Designing a nanobody against an Enterococcus faecalis deacetylase

This site on the NAD-dependent protein deacetylase of Enterococcus faecalis mixes acidic side chains with nonpolar and aromatic ones. A binder must balance the gain from burying oily surface against the cost of stripping water from charges. Every structure and outcome here is computed from models of the complex, and none is measured.

The target sequence: MQDITQAEAIHWLATQQKITFLTGAGISTASGVPDYRSLKGVYQGIQQPEYLLSRTCLKTEPEKFYQFVKTLYHPDAQPNIIHQKMAQLEQMKRGKIVSQNIDGLHRKAGSQEVVDFHGNLYECYCQTCGATVPWQDYLLSDRHADCHGQIRPAITLYEEGLSEEAIEKAIQAVASADLIVIVGTSFQVHPFCDLIHYKQPTATILAINQTPLFLQQPYYFLEAKAETIFAELTIKE

The starting nanobody: QLQLVESGGGLVQAGGSMRLSCAASRNVRRFNVGWHRQAPGKQRELVAKIKFEDTDYADSVKGRFTISRDNTKNTVYLQMNSLKVEDTAVYYCAAKLFGSRREYWGQGTQVTVSS

Computed backbone of the complex, before any changes:
């Protein structure tokens, strides 16, 4: 690990032409979306979020799953400066985004090719017939009106595998980068953190986080709140 | 779909060496790959596995067996040295795609170690 100055990190973000962002829950806290997997985001204080968002919970305690998953919806949340600057870089064909987040805020900021590595809360479907269901209907009932099947969001639950499309797009995004920027995540959750193994040998890793990452390879670390860094970034056309 | 084809098995004398190959139909770099074996009348057991640069071995084969990967040939190898009669088994290659719960298996290759 090597420390980097804010000025140097901003220079890299302003000048690099092939950037891939690997983002976690920490980039959305400034938009009012808590990190549901941390102790800071303990919901109701009685069970861990890992169980409440598991395939086992959905199967064996579907009402408990439904009540918890509804608390994750923040339809009035707005993108913050981090999402906005990343969307600008994507529009200029300089940035690609692979995100652990399920909050939809990258897309709300205008990013059109973001890889939703764990899916998206605002895409719902019926498990029985496969029909797409508007998320607004899901918030009213977890039962599909047409076939009476159980509705769920299109997110990867604990104990489930990722979509093959998401995996392929994420690997391609990482493999194409000259600069990989890890933002708002401790980068310890598999398989998201394993994406780093697909980078080109010459690619540089920059982590912007309030604590260092435990990577098994060299990287540059900026100890900062990401919103501070991205607020000072000027993107020139 | 992933296809796995094992090769390299056969008859070998105790103390000898043998190399098994597992050829993958797709980019082997995306897979966590393991070698398993099943002796007559016994349960299938994991022998060696490779995930990116990390390797792991069953205690019974440590120091004698080496798993490796050649990404240019989409092939995973099991080098078996100092073979013992108890290493006699059908050896299977198994792979799990990165990020997926799906596991793919080859048809197996027989290794017979004679005294």
């Amino acid at each position: 690990m090597q420390d980097i100055t804010q000025a140097e990190a901003i220079h890299w973000l302003a000048t690099q032409q092939k950037i891939t962002f690997l983002t976690g829950a920490g980039i959305s806290t400034a938009s009012g979306v808590p990190d549901y997997r941390s102790l800071k985001g303990v919901y109701q204080g009685i069970q861990q979020p890992e169980y409440l968002l598991s395939r086992t919970c959905l199967k064996t305690e579907p009402e408990k799953f439904y009540q918890f998953v509804k608390t994750l919806y923040h339809p009035d949340a707005q993108p913050n400066i981090i999402h906005q600057k990343m969307a600008q870089l994507e529009q200029m064909k300089r940035g690609k985004i692979v995100s652990q987040n399920i909050d939809g805020l990258h897309r709300k900021a205008g990013s059109q090719e973001v890889v939703d590595f764990h899916g998206n809360l605002y895409e719902c479907y019926c498990q029985t017939c496969g029909a797409t269901v508007p998320w607004q209907d899901y918030l009213l009932s977890d039962r599909h009106a047409d076939c009476h099947g159980q509705i769920r969001p299109a997110i990867t639950l604990y104990e489930e595998g990722l979509s093959e499309e998401a995996i392929e797009k994420a690997i391609q995004a990482v493999a194409s980068a000259d600069l990989i920027v890890i933002v708002g995540t401790s980068f310890q959750v598999h398989p998201f953190c394993d994406l780093i193994h697909y980078k080109q040998p010459t690619a540089t890793i920059l982590a912007i986080n309030q604590t260092p990452l435990f990577l098994q390879q060299p990287y540059y670390f900026l100890e900062a709140k990401a919103e501070t860094i991205f607020a000072e970034l000027t993107i020139k056309e | 779909q992933l296809q796995l084809v094992e090769s390299g098995g056969g008859l070998v004398q105790a103390g000898g060496s043998m190399r098994l190959s597992c050829a993958a139909s797709r980019n082997v770099r995306r897979f966590n790959v393991g070698w398993h074996r099943q002796a007559p009348g016994k349960q299938r057991e994991l022998v060696a596995k490779i995930k990116f640069e990390d390797t792991d071995y069953a205690d019974s084969v440590k120091g004698r067996f080496t798993i490796s990967r050649d990404n240019t040939k989409n092939t995973v190898y099991l080098q078996m040295n100092s073979l013992k009669v108890e290493d006699t088994a059908v050896y299977y290659c198994a792979a799990k795609l990165f990020g997926s719960r799906r596991e793919y298996w080859g048809q197996g290759t027989q290794v017979t170690v004679s005294s």

Numbering is sequential along each chain and follows no antibody scheme. The binding loops are CDR1, CDR2 and CDR3. Each round alters the current lead, initially the starting nanobody, and is judged against it.

1. True or false: leucine in place of Arg101, in CDR3, boosts affinity? False; predicted affinity stays level, and the swap is dropped. Leucine still lies against target Glu160 and Gly161. It gives up a hydrogen bond to the backbone of target Glu159, but also removes a positive charge near target Arg55, so the effects may cancel.

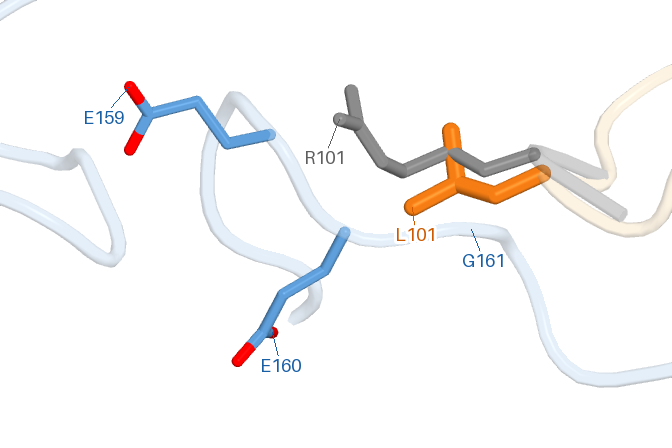
Leucine (orange) in place of Arg101 (gray), with target Glu159, Glu160 and Gly161 (blue). In every panel, a dashed line is a polar contact in that particular model; the text goes by what most predictions agree on, which may be fewer bonds.

2. With leucine in place of Ser100, in CDR3, does the binder become less sticky? Yes, it is predicted to be less sticky, so serine stays. Serine only grazes target Gly161 and Ile167. There may be too little room for leucine, but the variant cannot be placed reliably on the target, leaving the cause uncertain.

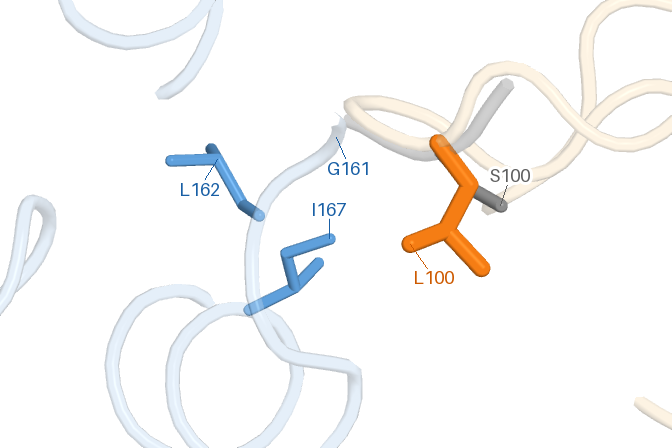
Leucine in place of Ser100, with target Gly161, Leu162 and Ile167.

3. Is isoleucine in place of Arg30, in CDR1, better, worse or a tie? Better in predicted binding, and it becomes the current lead. Arginine forms a salt bridge with target Glu168 and rests on target Ile171 and Tyr198. Isoleucine keeps that packing without the bridge, suggesting that a compact nonpolar side chain suits this patch better than a flexible, charged one.

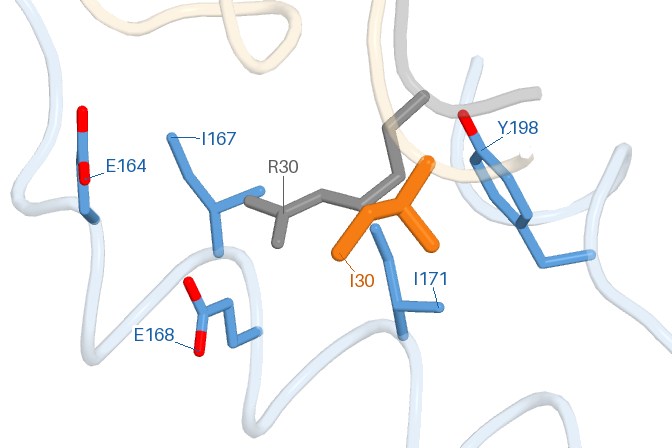
Isoleucine in place of Arg30, with target Glu168, Ile171 and Tyr198.

4. What is the verdict on arginine in place of Ile30, methionine in place of Val33 and glutamate in place of Asp54? Unfavorable, with weaker predicted binding, so none is kept. Arg30 regains its bridge to target Glu168 but does not rest on target Tyr198. Binder positions 33 (CDR1) and 54 (CDR2) make no lasting target contact before or after. Undoing round 3 is a plausible cause, though the swaps are not separated.

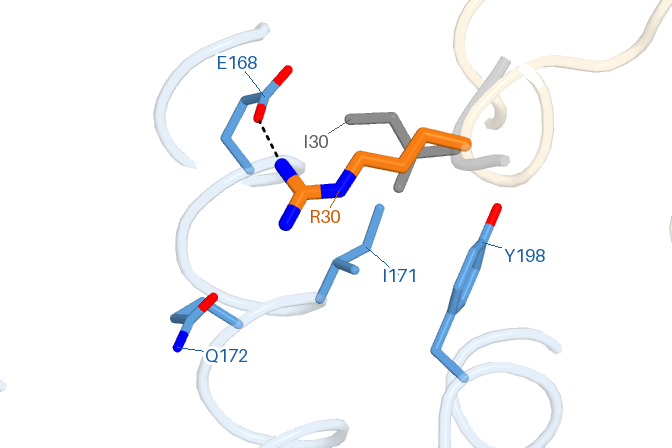
Arginine in place of Ile30, with target Glu168, Ile171 and Tyr198.

5. True or false: affinity rises with arginine in place of Ile30, methionine in place of Val33 and threonine in place of Arg101? False; computed affinity falls, and the current lead stands. Arg30 pairs with target Glu168 but leaves target Ile171 and Tyr198. Thr101 reaches only target Glu160, and Met33 stays off the interface. Lost packing may explain the decline, but no single swap can be blamed.

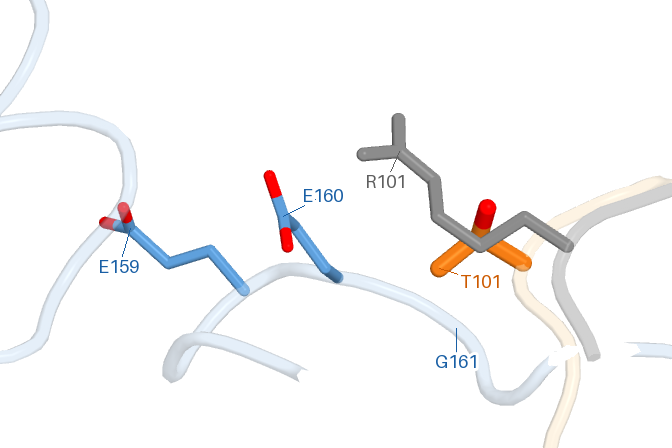
Threonine in place of Arg101, with target Glu159, Glu160 and Gly161.

6. Does arginine in place of Leu97, in CDR3, make the binder less sticky? Yes, far less sticky by prediction, so leucine stays. Leucine nestles against target Glu164, Ile167 and Glu168. Although the glutamates might seem to invite a positive charge, the variant has no dependable modeled fit. Arginine probably disrupts close nonpolar packing.

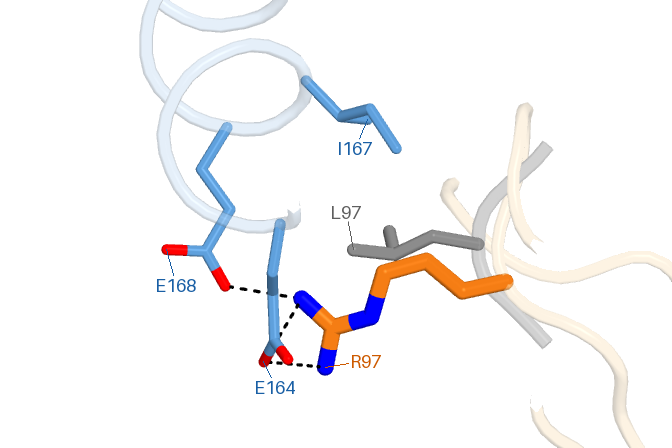
Arginine in place of Leu97, with target Glu164, Ile167 and Glu168.

7. Better, worse or a tie for valine in place of Leu97? Worse in modeled binding, and the swap is discarded. One carbon smaller, valine touches target Glu164 and Ile167 but misses Glu168. Neighboring binder Phe98 also loses contact with target Leu195. Apparently this position needs leucine's reach as well as its nonpolar character.

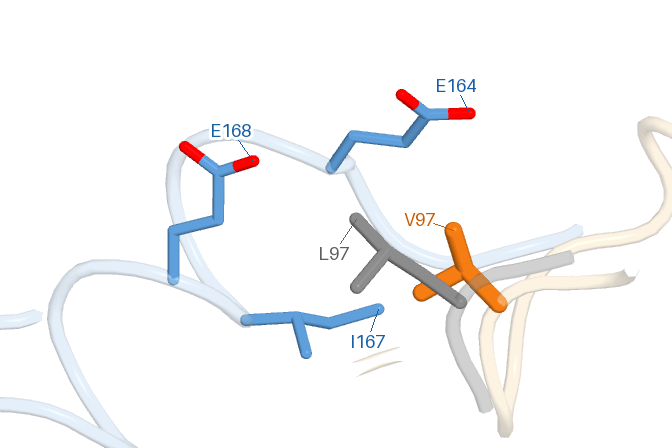
Valine in place of Leu97, with target Glu164, Ile167 and Glu168.

8. What is the verdict on glutamine in place of Arg29, in CDR1? Unfavorable: predicted binding weakens, and arginine remains. Arginine lies against target Tyr198, which glutamine scarcely reaches. The longer side chain, with its flat charged tip, may cover an aromatic ring better.

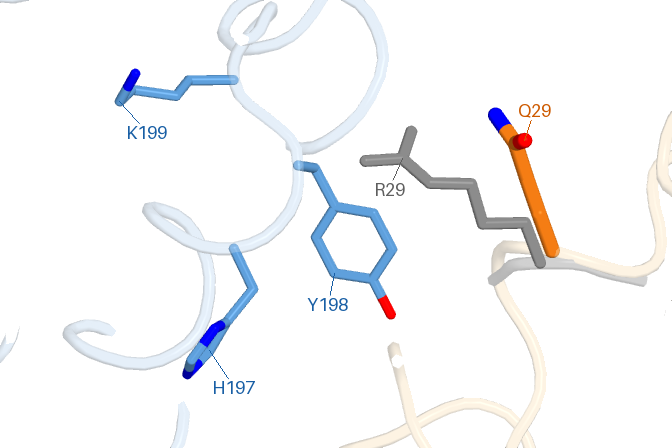
Glutamine in place of Arg29, with target His197, Tyr198 and Lys199.

9. True or false: glycine in place of Glu53, glutamate in place of Asp54 and leucine in place of Arg101 together boost affinity? True; predicted affinity rises sharply, and all three enter the current lead. Leu101 changes contacts as in round 1, where it tied, while the two CDR2 positions have no stable target contact before or after. Binder Phe98 gains target Phe117, and binder Ile30 gains a backbone hydrogen bond to target Tyr198, although it and binder Arg29 stop packing there. Glycine might relax the loop or reduce repulsion from the acidic site, but the contacts do not establish the cause.

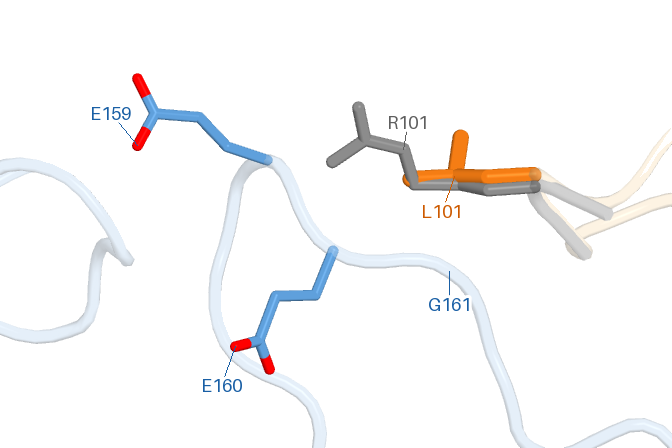
Leucine in place of Arg101, with target Glu159, Glu160 and Gly161.

10. With threonine in place of Glu103, in CDR3, is the binder less sticky? No, it is predicted to be about equally sticky, and glutamate stays. Neither residue steadily touches the target, which may be why removing this charge matters little.

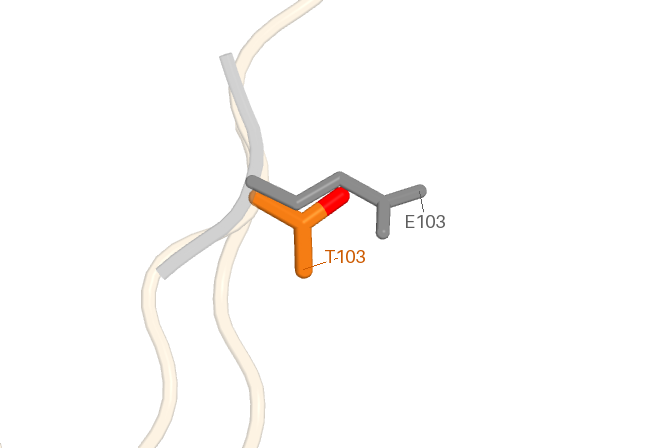
Threonine in place of Glu103, with no target residue near enough to draw.

11. On the current lead, is arginine in place of Leu97 better, worse or a tie? Far worse in predicted binding, so leucine is retained. Leucine still sits against target Glu164, Ile167 and Glu168, and arginine again yields no reliable arrangement. The need for this packing seems to persist despite the swaps of round 9.

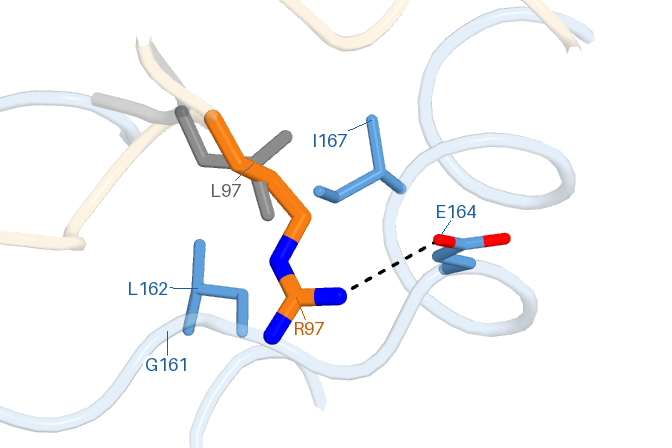
Arginine in place of Leu97, with the old binder overlaid on the new pose, beside target Gly161, Leu162, Glu164 and Ile167.

12. What is the verdict on tyrosine in place of Ile30 and threonine in place of both Leu101 and Glu103? Neutral: computed binding is about unchanged, and none is adopted. Tyr30 keeps contact with target Ile171 and the backbone hydrogen bond to target Tyr198, while exchanging target Glu168 for Gln172. Thr101 only brushes target Glu160 and Gly161, and Thr103 remains off the interface. An aromatic residue at position 30 seems tolerable, though opposing effects could be hidden.

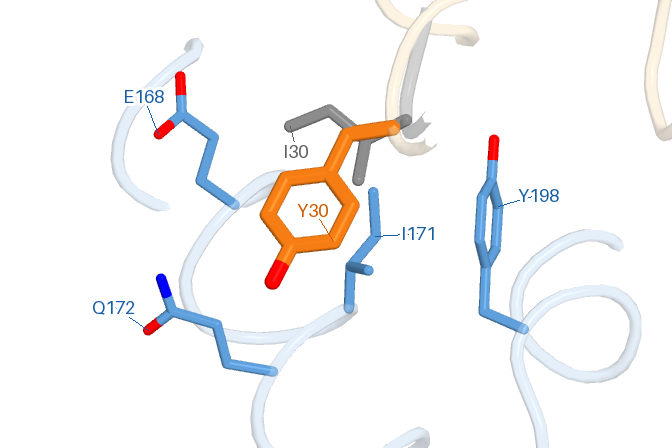
Tyrosine in place of Ile30, with target Glu168, Ile171, Gln172 and Tyr198.

13. True or false: arginine in place of Leu101 raises affinity? False; expected affinity stays level, and leucine remains. Leucine touches target Glu160 and Gly161, arginine only the latter. This tie suggests that the gain in round 9 owes more to one or both CDR2 swaps.

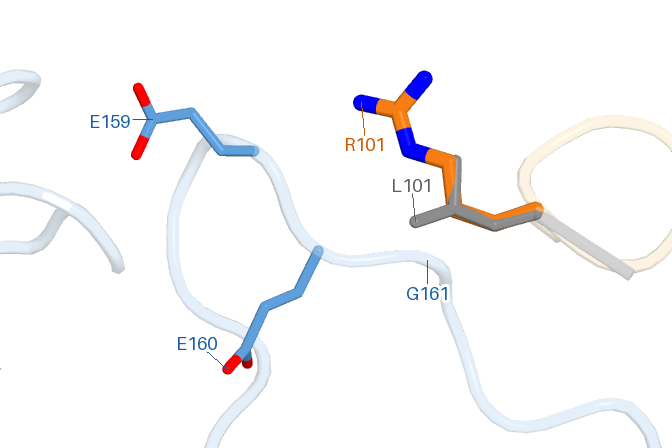
Arginine in place of Leu101, with target Glu159, Glu160 and Gly161.

14. Does isoleucine in place of Asn32, in CDR1, leave the binder less sticky? No, it is predicted to be slightly stickier, and the swap is kept. Neither residue holds a target contact, and binder Ser100 loses a hydrogen bond to target Glu164. The contacts do not explain this small gain.

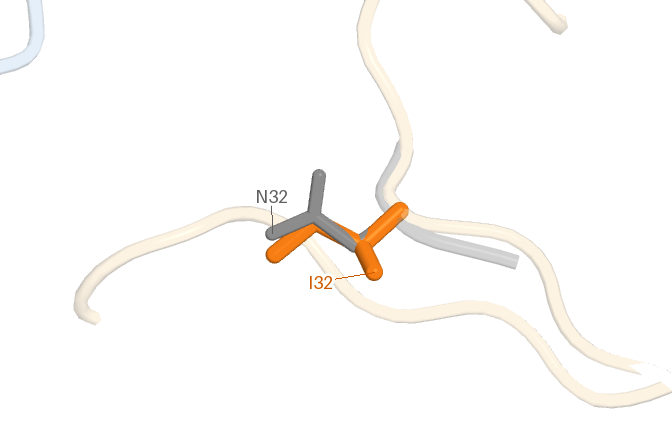
Isoleucine in place of Asn32, with no target residue near enough to draw.

The best design carries Ile30, Ile32, Gly53, Glu54 and Leu101, and is predicted to bind far better than the starting nanobody.

Its sequence: QLQLVESGGGLVQAGGSMRLSCAASRNVRIFIVGWHRQAPGKQRELVAKIKFGETDYADSVKGRFTISRDNTKNTVYLQMNSLKVEDTAVYYCAAKLFGSLREYWGQGTQVTVSS

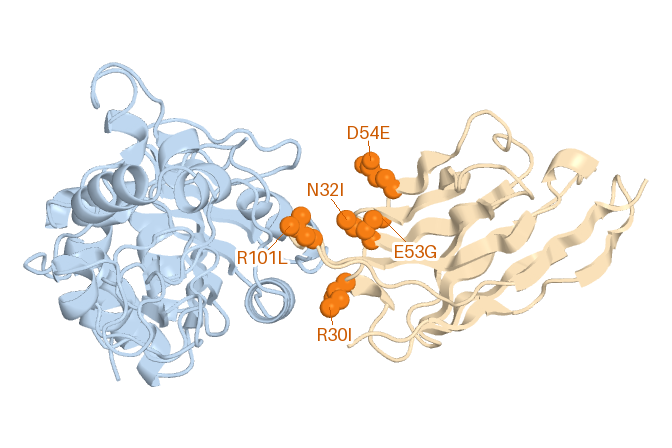
The final complex, with the target pale blue, the binder pale orange and side chains that differ from the start as orange spheres.

The predictions favor an interface built around CDR3. Binder Phe98 lies among target Phe117, Ile167, Ile171, Pro191, Asp194, Leu195 and Tyr198, while binder Gly99 forms a backbone hydrogen bond with target Leu162. From CDR2, Phe52 covers target Asp194, His197 and Tyr198. These three binder residues are never varied, so their importance is inferred from contacts alone.

Among the tested binder positions, the predictions favor leucine at 97, serine over leucine at 100, arginine over glutamine at 29, and an uncharged residue such as isoleucine at 30 to rest on target Ile171. Position 101 accepts leucine or arginine. Gly53 with Glu54, and more modestly Ile32, appear to help indirectly. The swaps to avoid are those that shorten Leu97 or trade nonpolar packing at 30 or 97 for arginine, however inviting the target's nearby glutamates look.